The surface this nanobody covers is a patchwork of helices, short strands and loops, rich in arginine, on a BlaI/MecI/CopY family transcriptional regulator from the PVC group. All structures and binding outcomes here come from a model, and none has been measured.

Target sequence: MDRCEPDKLSRRERQIMDLLFENKELSALDVQERMEDAPGYSAVRTMLRLLEEKGHVTHRTSGRKYLYTPVQSRRSASRGAMRRLLNTFFDNSAEQAIASLLDISSGKLNPEEYGRLSALIEKAKRR

Starting nanobody: QVQLQESGGGLVQPGGSLRLSCAASGTSSSLYNMGWYRQAPGKERELVASIDDDGEIKYAESVEGRFTISRDNVKNTLYLQMNSLKPEDTAMYYCRDYIFYSWGQGTQVTVSS

The two are predicted to dock like this:
């Protein structure tokens, strides 16, 4: 059950954002050419305009065309998604989130990975 | 969630300056990924400036060199210093939080010629 969140991205809008994160700058034509089962050019331009209105992309002018980029870097977007996840599902508790990740990863981490995780925890404690 | 309240707008002559403020409240110290947008009558809302949690800043071409985005994490306040204002800068200015997708209510900037 997904509740409507302000500015939640459609499947098509997500595809566009993934392309922009992978390629840093793309024209509308570049986006269309890279989309799976691409919609028409006018539809791609409309989605880019809506993404810009929603605050997810911006553009600069290059000659006669716009080059679109994400407003947030991939790193900043992923950190923001993590903060939303903690808030939405884990009561802003890193402990609860880490416990869930370890449960999902049961049997998939080797001893070296556990060691690195333990070191990260110890480093965090000293801050 | 975060609540955003803009202030500092007003009427100014061309060439003048204004500083906009956006106070954040709610979830503590959430000035991670923030932005300023504007919307002139009959136009779509557009990005003016953004700042992320690494301190990387982006400006719209139309304002680069004239506007400066900054934040004060002690006051939980985002700023937009607007210099060399032009009539085309007239718009409602909005503060934006990219973590929880919140918008402020806006503050009007009018540059009369």
């Amino acid at each position: 059950m997904d509740r409507c969140e302000p500015d939640k991205l459609s499947r098509r809008e997500r595809q566009i954002m993934d392309l922009l994160f992978e390629n840093k700058e793309l024209s509308a034509l570049d986006v269309q050419e890279r989309m799976e089962d691409a919609p028409g050019y006018s539809a791609v331009r409309t989605m880019l305009r809506l993404l810009e209105e929603k605050g997810h992309v911006t553009h600069r002018t290059s000659g006669r065309k716009y080059l679109y980029t994400p407003v947030q870097s991939r790193r900043s977007a992923s950190r923001g998604a993590m903060r939303r996840l903690l808030n939405t599902f884990f009561d802003n508790s890193a402990e609860q989130a880490i416990a869930s990740l370890l449960d999902i990863s049961s049997g998939k981490l080797n001893p070296e990975e556990y060691g690195r995780l333990s070191a990260l925890i110890e480093k965090a404690k000293r801050r | 969630q975060v609540q955003l309240q803009e202030s500092g707008g007003g009427l100014v002559q061309p060439g003048g300056s204004l500083r906009l403020s956006c106070a954040a409240s709610g979830t503590s110290s959430s000035l991670y990924n923030m932005g300023w947008y504007r919307q002139a009558p009959g136009k779509e809302r557009e990005l003016v400036a953004s700042i992320d949690d690494d301190g990387e800043i982006k400006y719209a071409e139309s304002v680069e060199g004239r506007f400066t985005i900054s934040r004060d994490n002690v006051k939980n306040t985002l700023y937009l210093q607007m210099n060399s204002l032009k009539p085309e800068d007239t718009a409602m200015y909005y503060c934006r939080d990219y973590i929880f997708y919140s918008w402020g209510q806006g503050t009007q900037v009018t540059v009369s010629s």

Numbering is sequential along each chain, with no antibody scheme applied. Swaps are always in the binder, and each candidate is compared with the reference, the best design so far.

What happens when N33A in CDR1 is paired with D52S in CDR2? Binder N33 hydrogen-bonds to the backbone of target S76, and binder D52 also bonds to that serine and rests against it. The pair is predicted to be harmless, and the reference stands. Both smaller side chains only graze the target, suggesting that neither hydrogen bond is essential here.

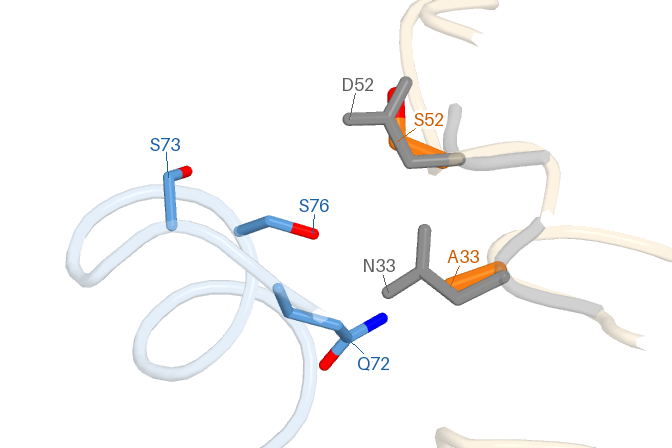
N33A and D52S near target Q72, S73 and S76, with old side chains gray, new ones orange and target residues blue. These views use one predicted model apiece and draw its polar contacts as dashes; the text follows the consensus of the predictions, so the two can differ.

How does D52N fare alone? It removes the charge from the CDR2 aspartate bonded to target S76. The model sees about the same chance of binding, so the reference stays. Asparagine lies against the serine without the hydrogen bond, and binder E61 loses touch with target R60. A negative charge appears optional at position 52.

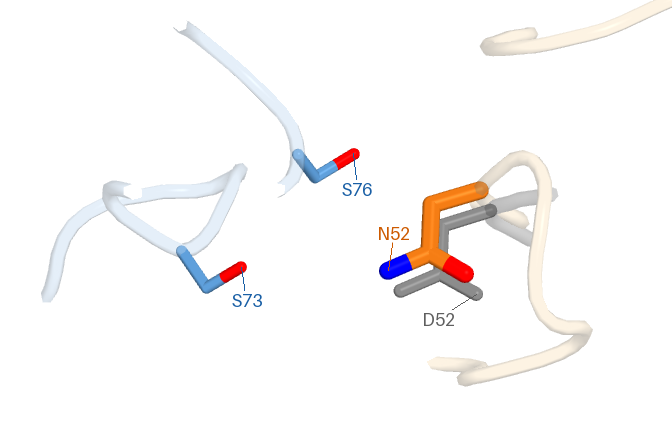
D52N beside target S73 and S76.

What comes of D53E with F100I? In CDR2, binder D53 bonds to target S76 and forms salt bridges with R79 and R83, while in CDR3, binder F100 leans on target N87. The candidate underperforms in silico and is dropped. The model cannot place it reliably on the target, so contacts cannot explain the result or single out either swap.

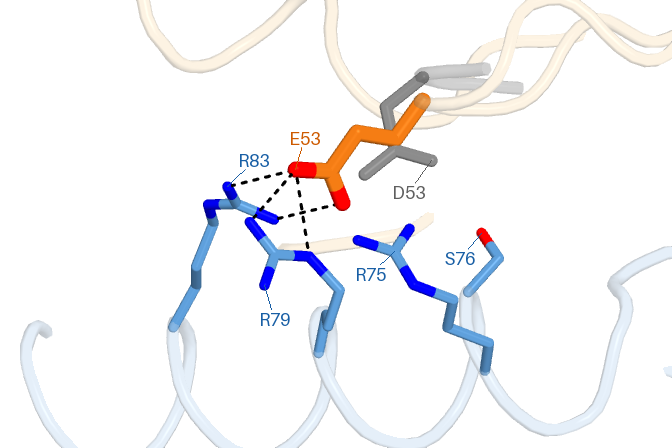
D53E near target R75, S76, R79 and R83.

What if K58R and I99V are made together? Binder K58, in CDR2, hydrogen-bonds to the backbone of target P70 and V71. Binder I99, in CDR3, sits against target G80 and R83, with its backbone bonded to R84. The pair is expected to enhance affinity and becomes the reference. Arginine keeps the P70 bond and lies along V71, valine preserves isoleucine's contacts, and binder E61 loses a bond to the target T61 backbone. These modest shifts do not reveal which swap matters.

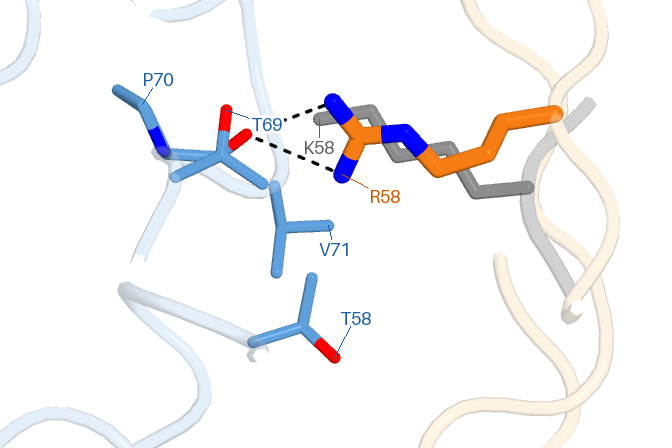
K58R beside target T58, T69, P70 and V71.

How does the model respond to R96K? This CDR3 arginine forms a salt bridge with target D7 and a hydrogen bond to the target K54 backbone. The swap is expected neither to help nor to hurt, and is set aside. Lysine keeps the backbone bond but loses the bridge, while binder Y101 gains contact with target H56. Either positive side chain seems to serve.

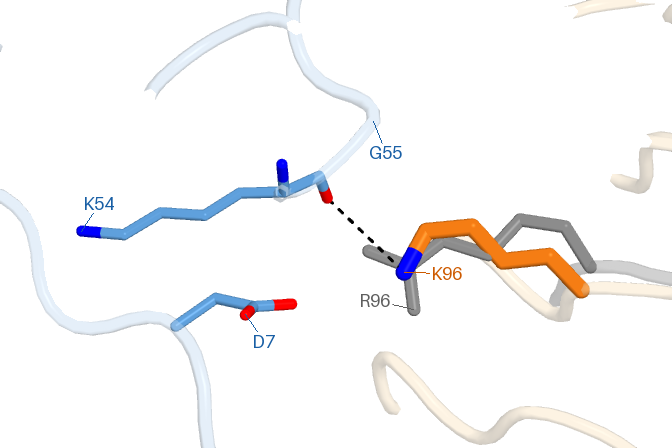
R96K near target D7, K54 and G55.

What does N33P do to CDR1? The binder's asparagine bonds to the target S76 backbone. Proline is predicted to be harmless, leaving the reference unchanged. It only brushes target Q72, S76 and R83, but CDR2 adjusts: binder D53 replaces D52 in bonding to S76, and binder D54 gains a salt bridge to target R79. These contacts may offset the loss.

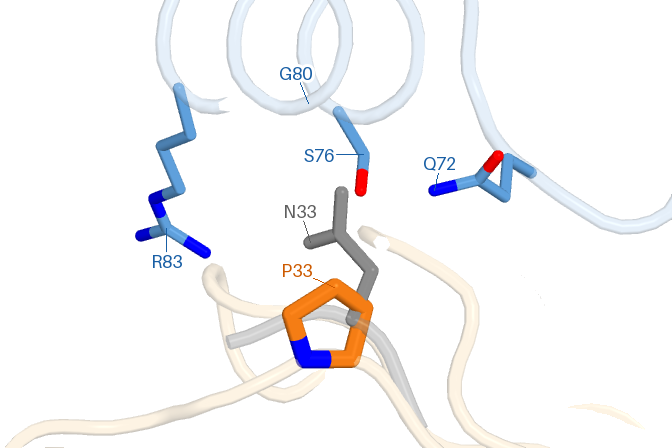
N33P near target Q72, S76, G80 and R83.

What about F100L with Y101F? Binder F100 rests on target R84 and N87, while binder Y101 touches target D7 and R84 and hydrogen-bonds to the latter. This candidate is less likely to bind, by the model, and is discarded. Leucine retains only N87, and the new phenylalanine spreads across target P6, D7, H56 and R84 without the hydrogen bond. Losing the ring at 100 or the hydroxyl at 101 could be responsible.

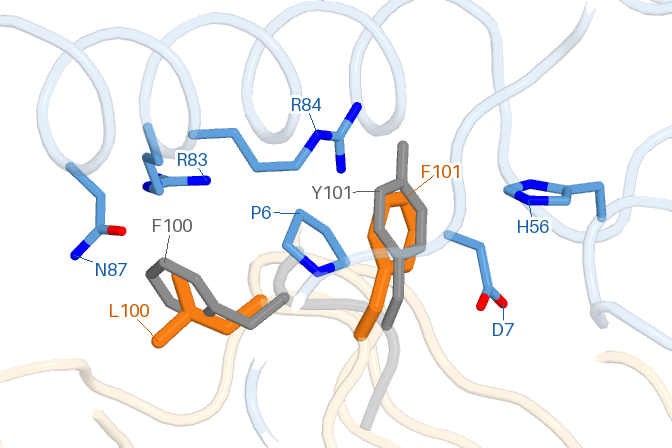
Y101F and F100L among target P6, D7, H56, R83, R84 and N87.

How does D54E fare alongside R96K? Binder D54, in CDR2, forms a salt bridge with target R75, and binder R96 engages target D7 and the K54 backbone. The combination outperforms in silico, and both swaps enter the reference. Glutamate bridges target R75 and R79 and lies against R79, while lysine keeps only the backbone bond. Binder R58 also gains a bond to target T69. Since R96K alone made little difference, the longer reach of glutamate is the likely benefit.

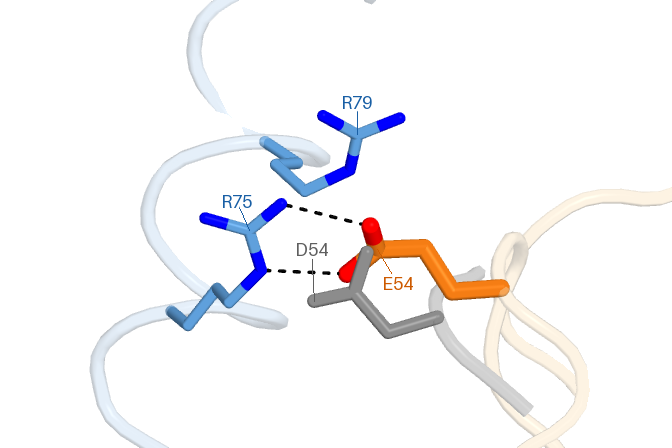
D54E with target R75 and R79.

What follows from K96R with V99G? Binder K96 bonds to the target K54 backbone, and binder V99 nestles against target G80 and R84, bonding to R84 through its backbone. The pair is expected to reduce affinity sharply and is not kept. Arginine regains target D7, but glycine scarcely reaches G80 or R84, and binder E54 loses target R79. Arginine and lysine were comparable earlier, which points to glycine: it removes a nonpolar contact and may loosen CDR3.

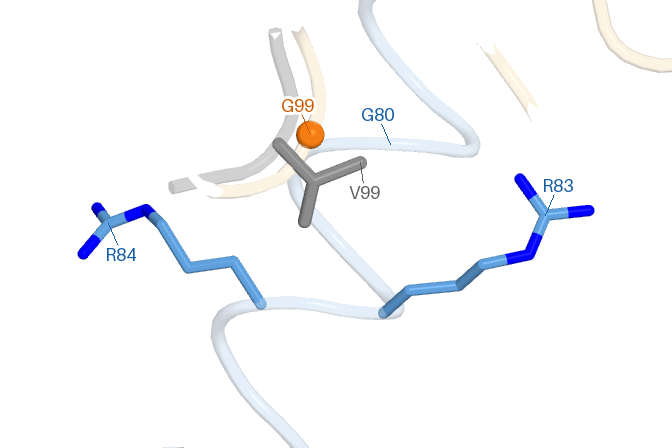
V99G near target G80, R83 and R84.

What is the effect of N33L? It puts a nonpolar side chain where the binder's asparagine bonds to the target S76 backbone. The swap is predicted to be harmful, so the reference holds. Leucine touches S76 without bonding, while binder D52 no longer rests on that serine and binder E54 loses its bridge to target R79. Leucine may be nudging CDR2 off the helix.

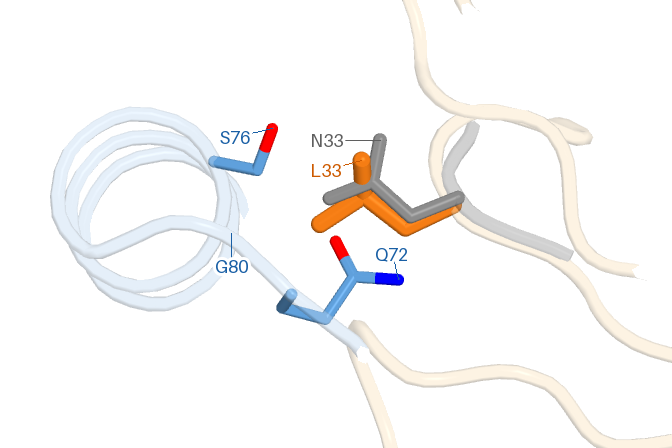
N33L beside target Q72, S76 and G80.

How do N33Y and Y101Q fare together? Binder N33 bonds to the target S76 backbone, and binder Y101 covers target P6, D7 and R84. The candidate underperforms badly in silico and is dropped. The new tyrosine bonds to the target V71 backbone and touches Q72 and S76, but the same CDR2 contacts vanish as with leucine. Glutamine retains only target D7. Crowding at 33 and the missing ring at 101 are both plausible causes.

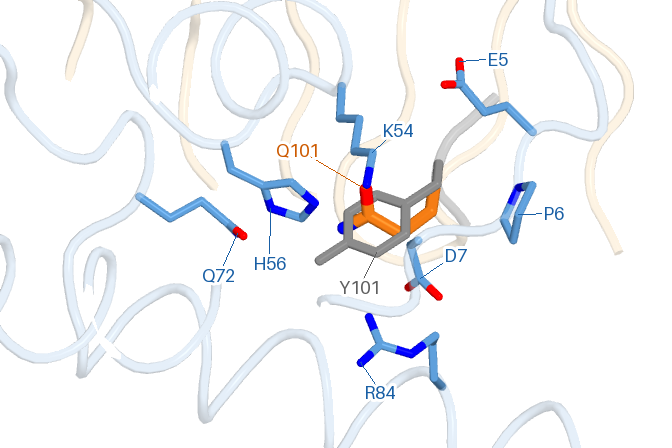
Y101Q among target E5, P6, D7, K54, H56, Q72 and R84.

What does F100Y change? It adds a hydroxyl to the binder ring lying on target R84 and N87. Predicted binding is about the same, and the reference keeps phenylalanine. Tyrosine covers the same residues without a new hydrogen bond, so the ring probably supplies what matters.

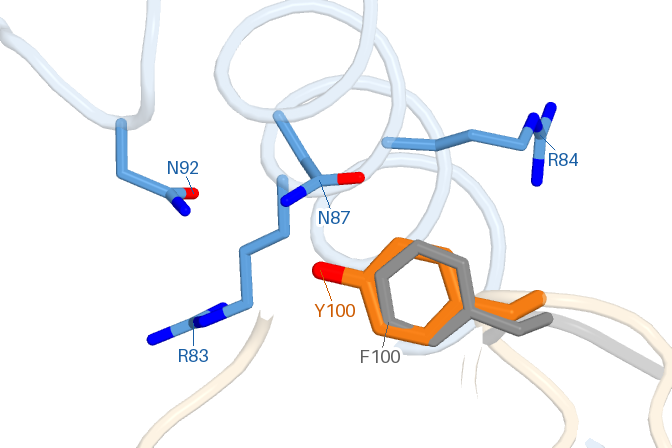
F100Y near target R83, R84, N87 and N92.

How does N33P behave now that the reference carries E54 and K96? Binder N33 still bonds to the target S76 backbone. Here proline is expected to hurt, and it is not adopted. It again only skims the target, and the binder loses the S28 bond to target N87, the Y32 contact with target R83 and the D52 bond to target S76. The earlier compensation may be unavailable because binder E54 already reaches target R79.

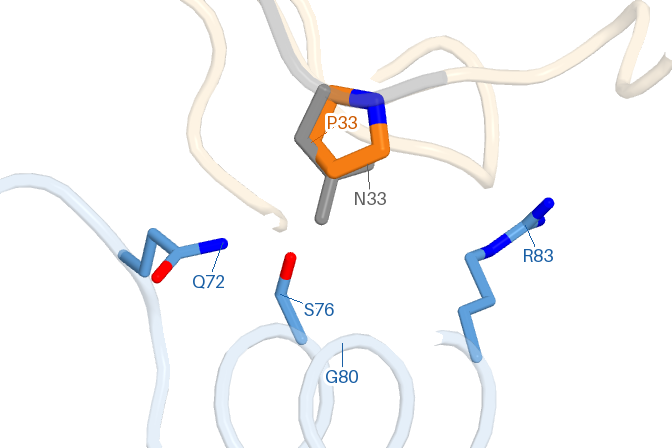
N33P beside target Q72, S76, G80 and R83.

What happens with Y98L? This CDR3 tyrosine lies against target V71 and Q72. The candidate is more likely to bind, by the model, and becomes the reference. Leucine keeps only Q72, but binder K96 gains a salt bridge to target D7, and the backbone of binder framework residue R45 bonds to target E53. The smaller side chain may let neighboring parts of the binder settle closer.

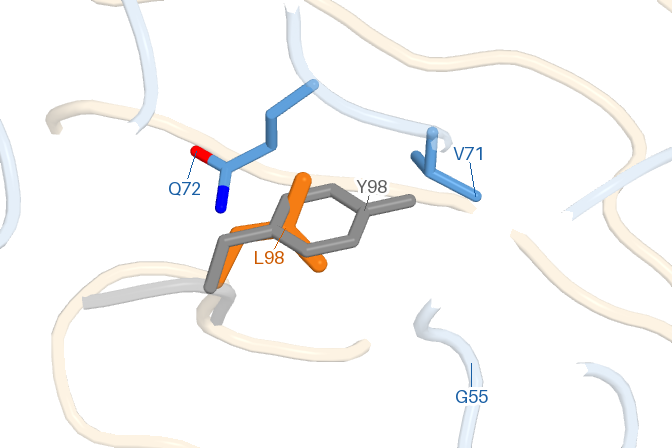
Y98L near target G55, V71 and Q72.

What does R58H do? The binder's arginine hydrogen-bonds to target T69 and the backbone of P70 and V71. Histidine is expected to reduce affinity, so arginine stays. The new residue makes no lasting contact, and the bond from binder R45 to target E53 disappears too. Histidine is probably too short to reach where lysine and arginine can.

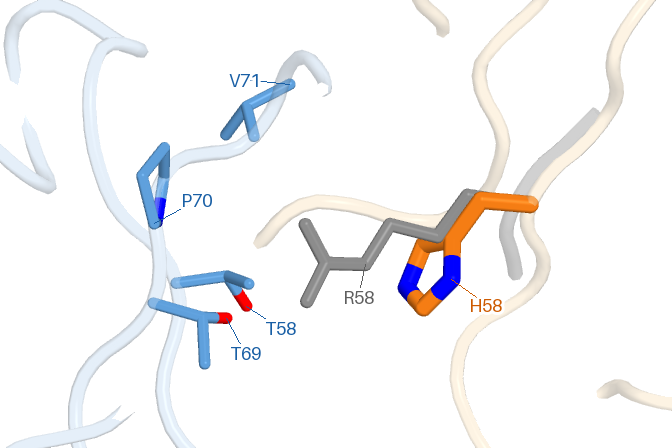
R58H near target T58, T69, P70 and V71.

What comes of L98F with F100I? Binder L98 touches target Q72, and binder F100 covers target R84 and N87. The pair is predicted to be very harmful and is discarded. Phenylalanine at 98 touches target V71 and Q72, and its backbone bonds to R84, but isoleucine hardly meets N87. Binder V99 shifts off target G80, and binder R45 loses its bond to target E53. Added bulk at 98, the lost ring at 100, or both may unseat CDR3.

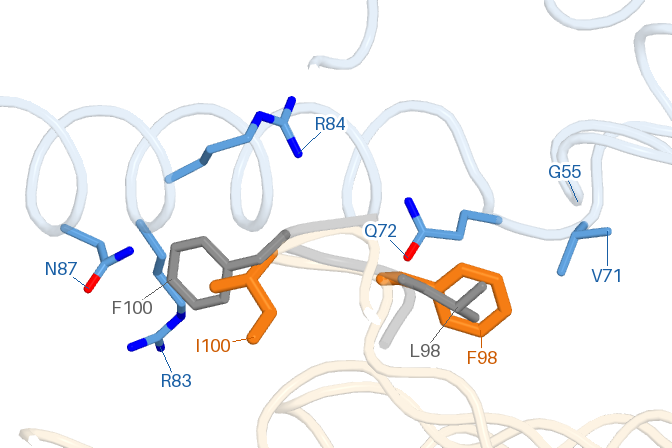
L98F and F100I among target G55, V71, Q72, R83, R84 and N87.

How does N33T fare with D53G? Binder N33 now bonds to target Q72 and the S76 backbone, and binder D53 bridges target R79 and R83. The candidate underperforms in silico, and the reference remains. Threonine touches Q72 and bonds to S76, but glycine has no stable contact, and binder D52 loses its S76 bond. The missing salt bridges are a plausible cause, though neither swap is isolated.

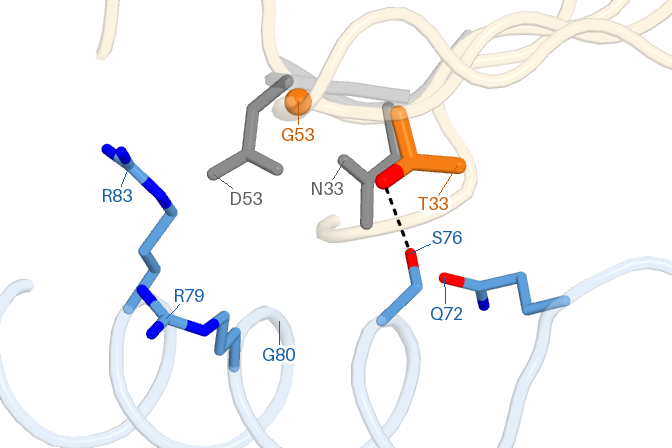
N33T and D53G near target Q72, S76, R79, G80 and R83.

The best design overall carries D54E, K58R, R96K, Y98L and I99V. It is predicted to be far more likely to bind than the starting nanobody, and its interface is modelled with confidence.

Final nanobody: QVQLQESGGGLVQPGGSLRLSCAASGTSSSLYNMGWYRQAPGKERELVASIDDEGEIRYAESVEGRFTISRDNVKNTLYLQMNSLKPEDTAMYYCKDLVFYSWGQGTQVTVSS

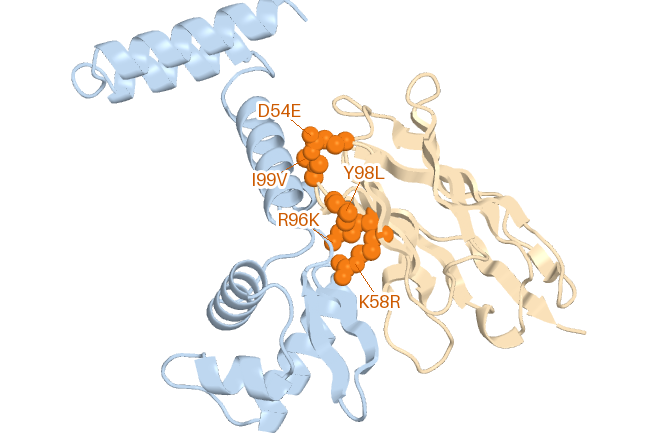
The final complex, with the target pale blue, the binder pale orange and side chains that differ from the start as orange spheres.

So what does this target want from a binder? The predictions favor acidic CDR2 residues facing target R75, R79 and R83, with aspartate at binder position 53 and the longer glutamate at 54. They favor a long, positive hydrogen-bond donor at 58 for target T69 to V71, and asparagine at 33 beside target S76. Position 52 appears more forgiving.

In CDR3, the model prefers lysine or arginine at 96 near target D7 and K54, leucine at 98 against target Q72, and a branched nonpolar residue at 99 over target G80. Aromatic rings are favored at 100 and 101, around target R84, with tyrosine at 101. Binder framework residues Y37, E44, R45, L47 and W103 also contact the target, but their importance is untested.

The predictions argue against leucine or proline at 33 in the improved binder, and histidine at 58. On less direct evidence from paired swaps, they also discourage tyrosine at 33, glycine at 53 or 99, and removing the rings at 100 or 101.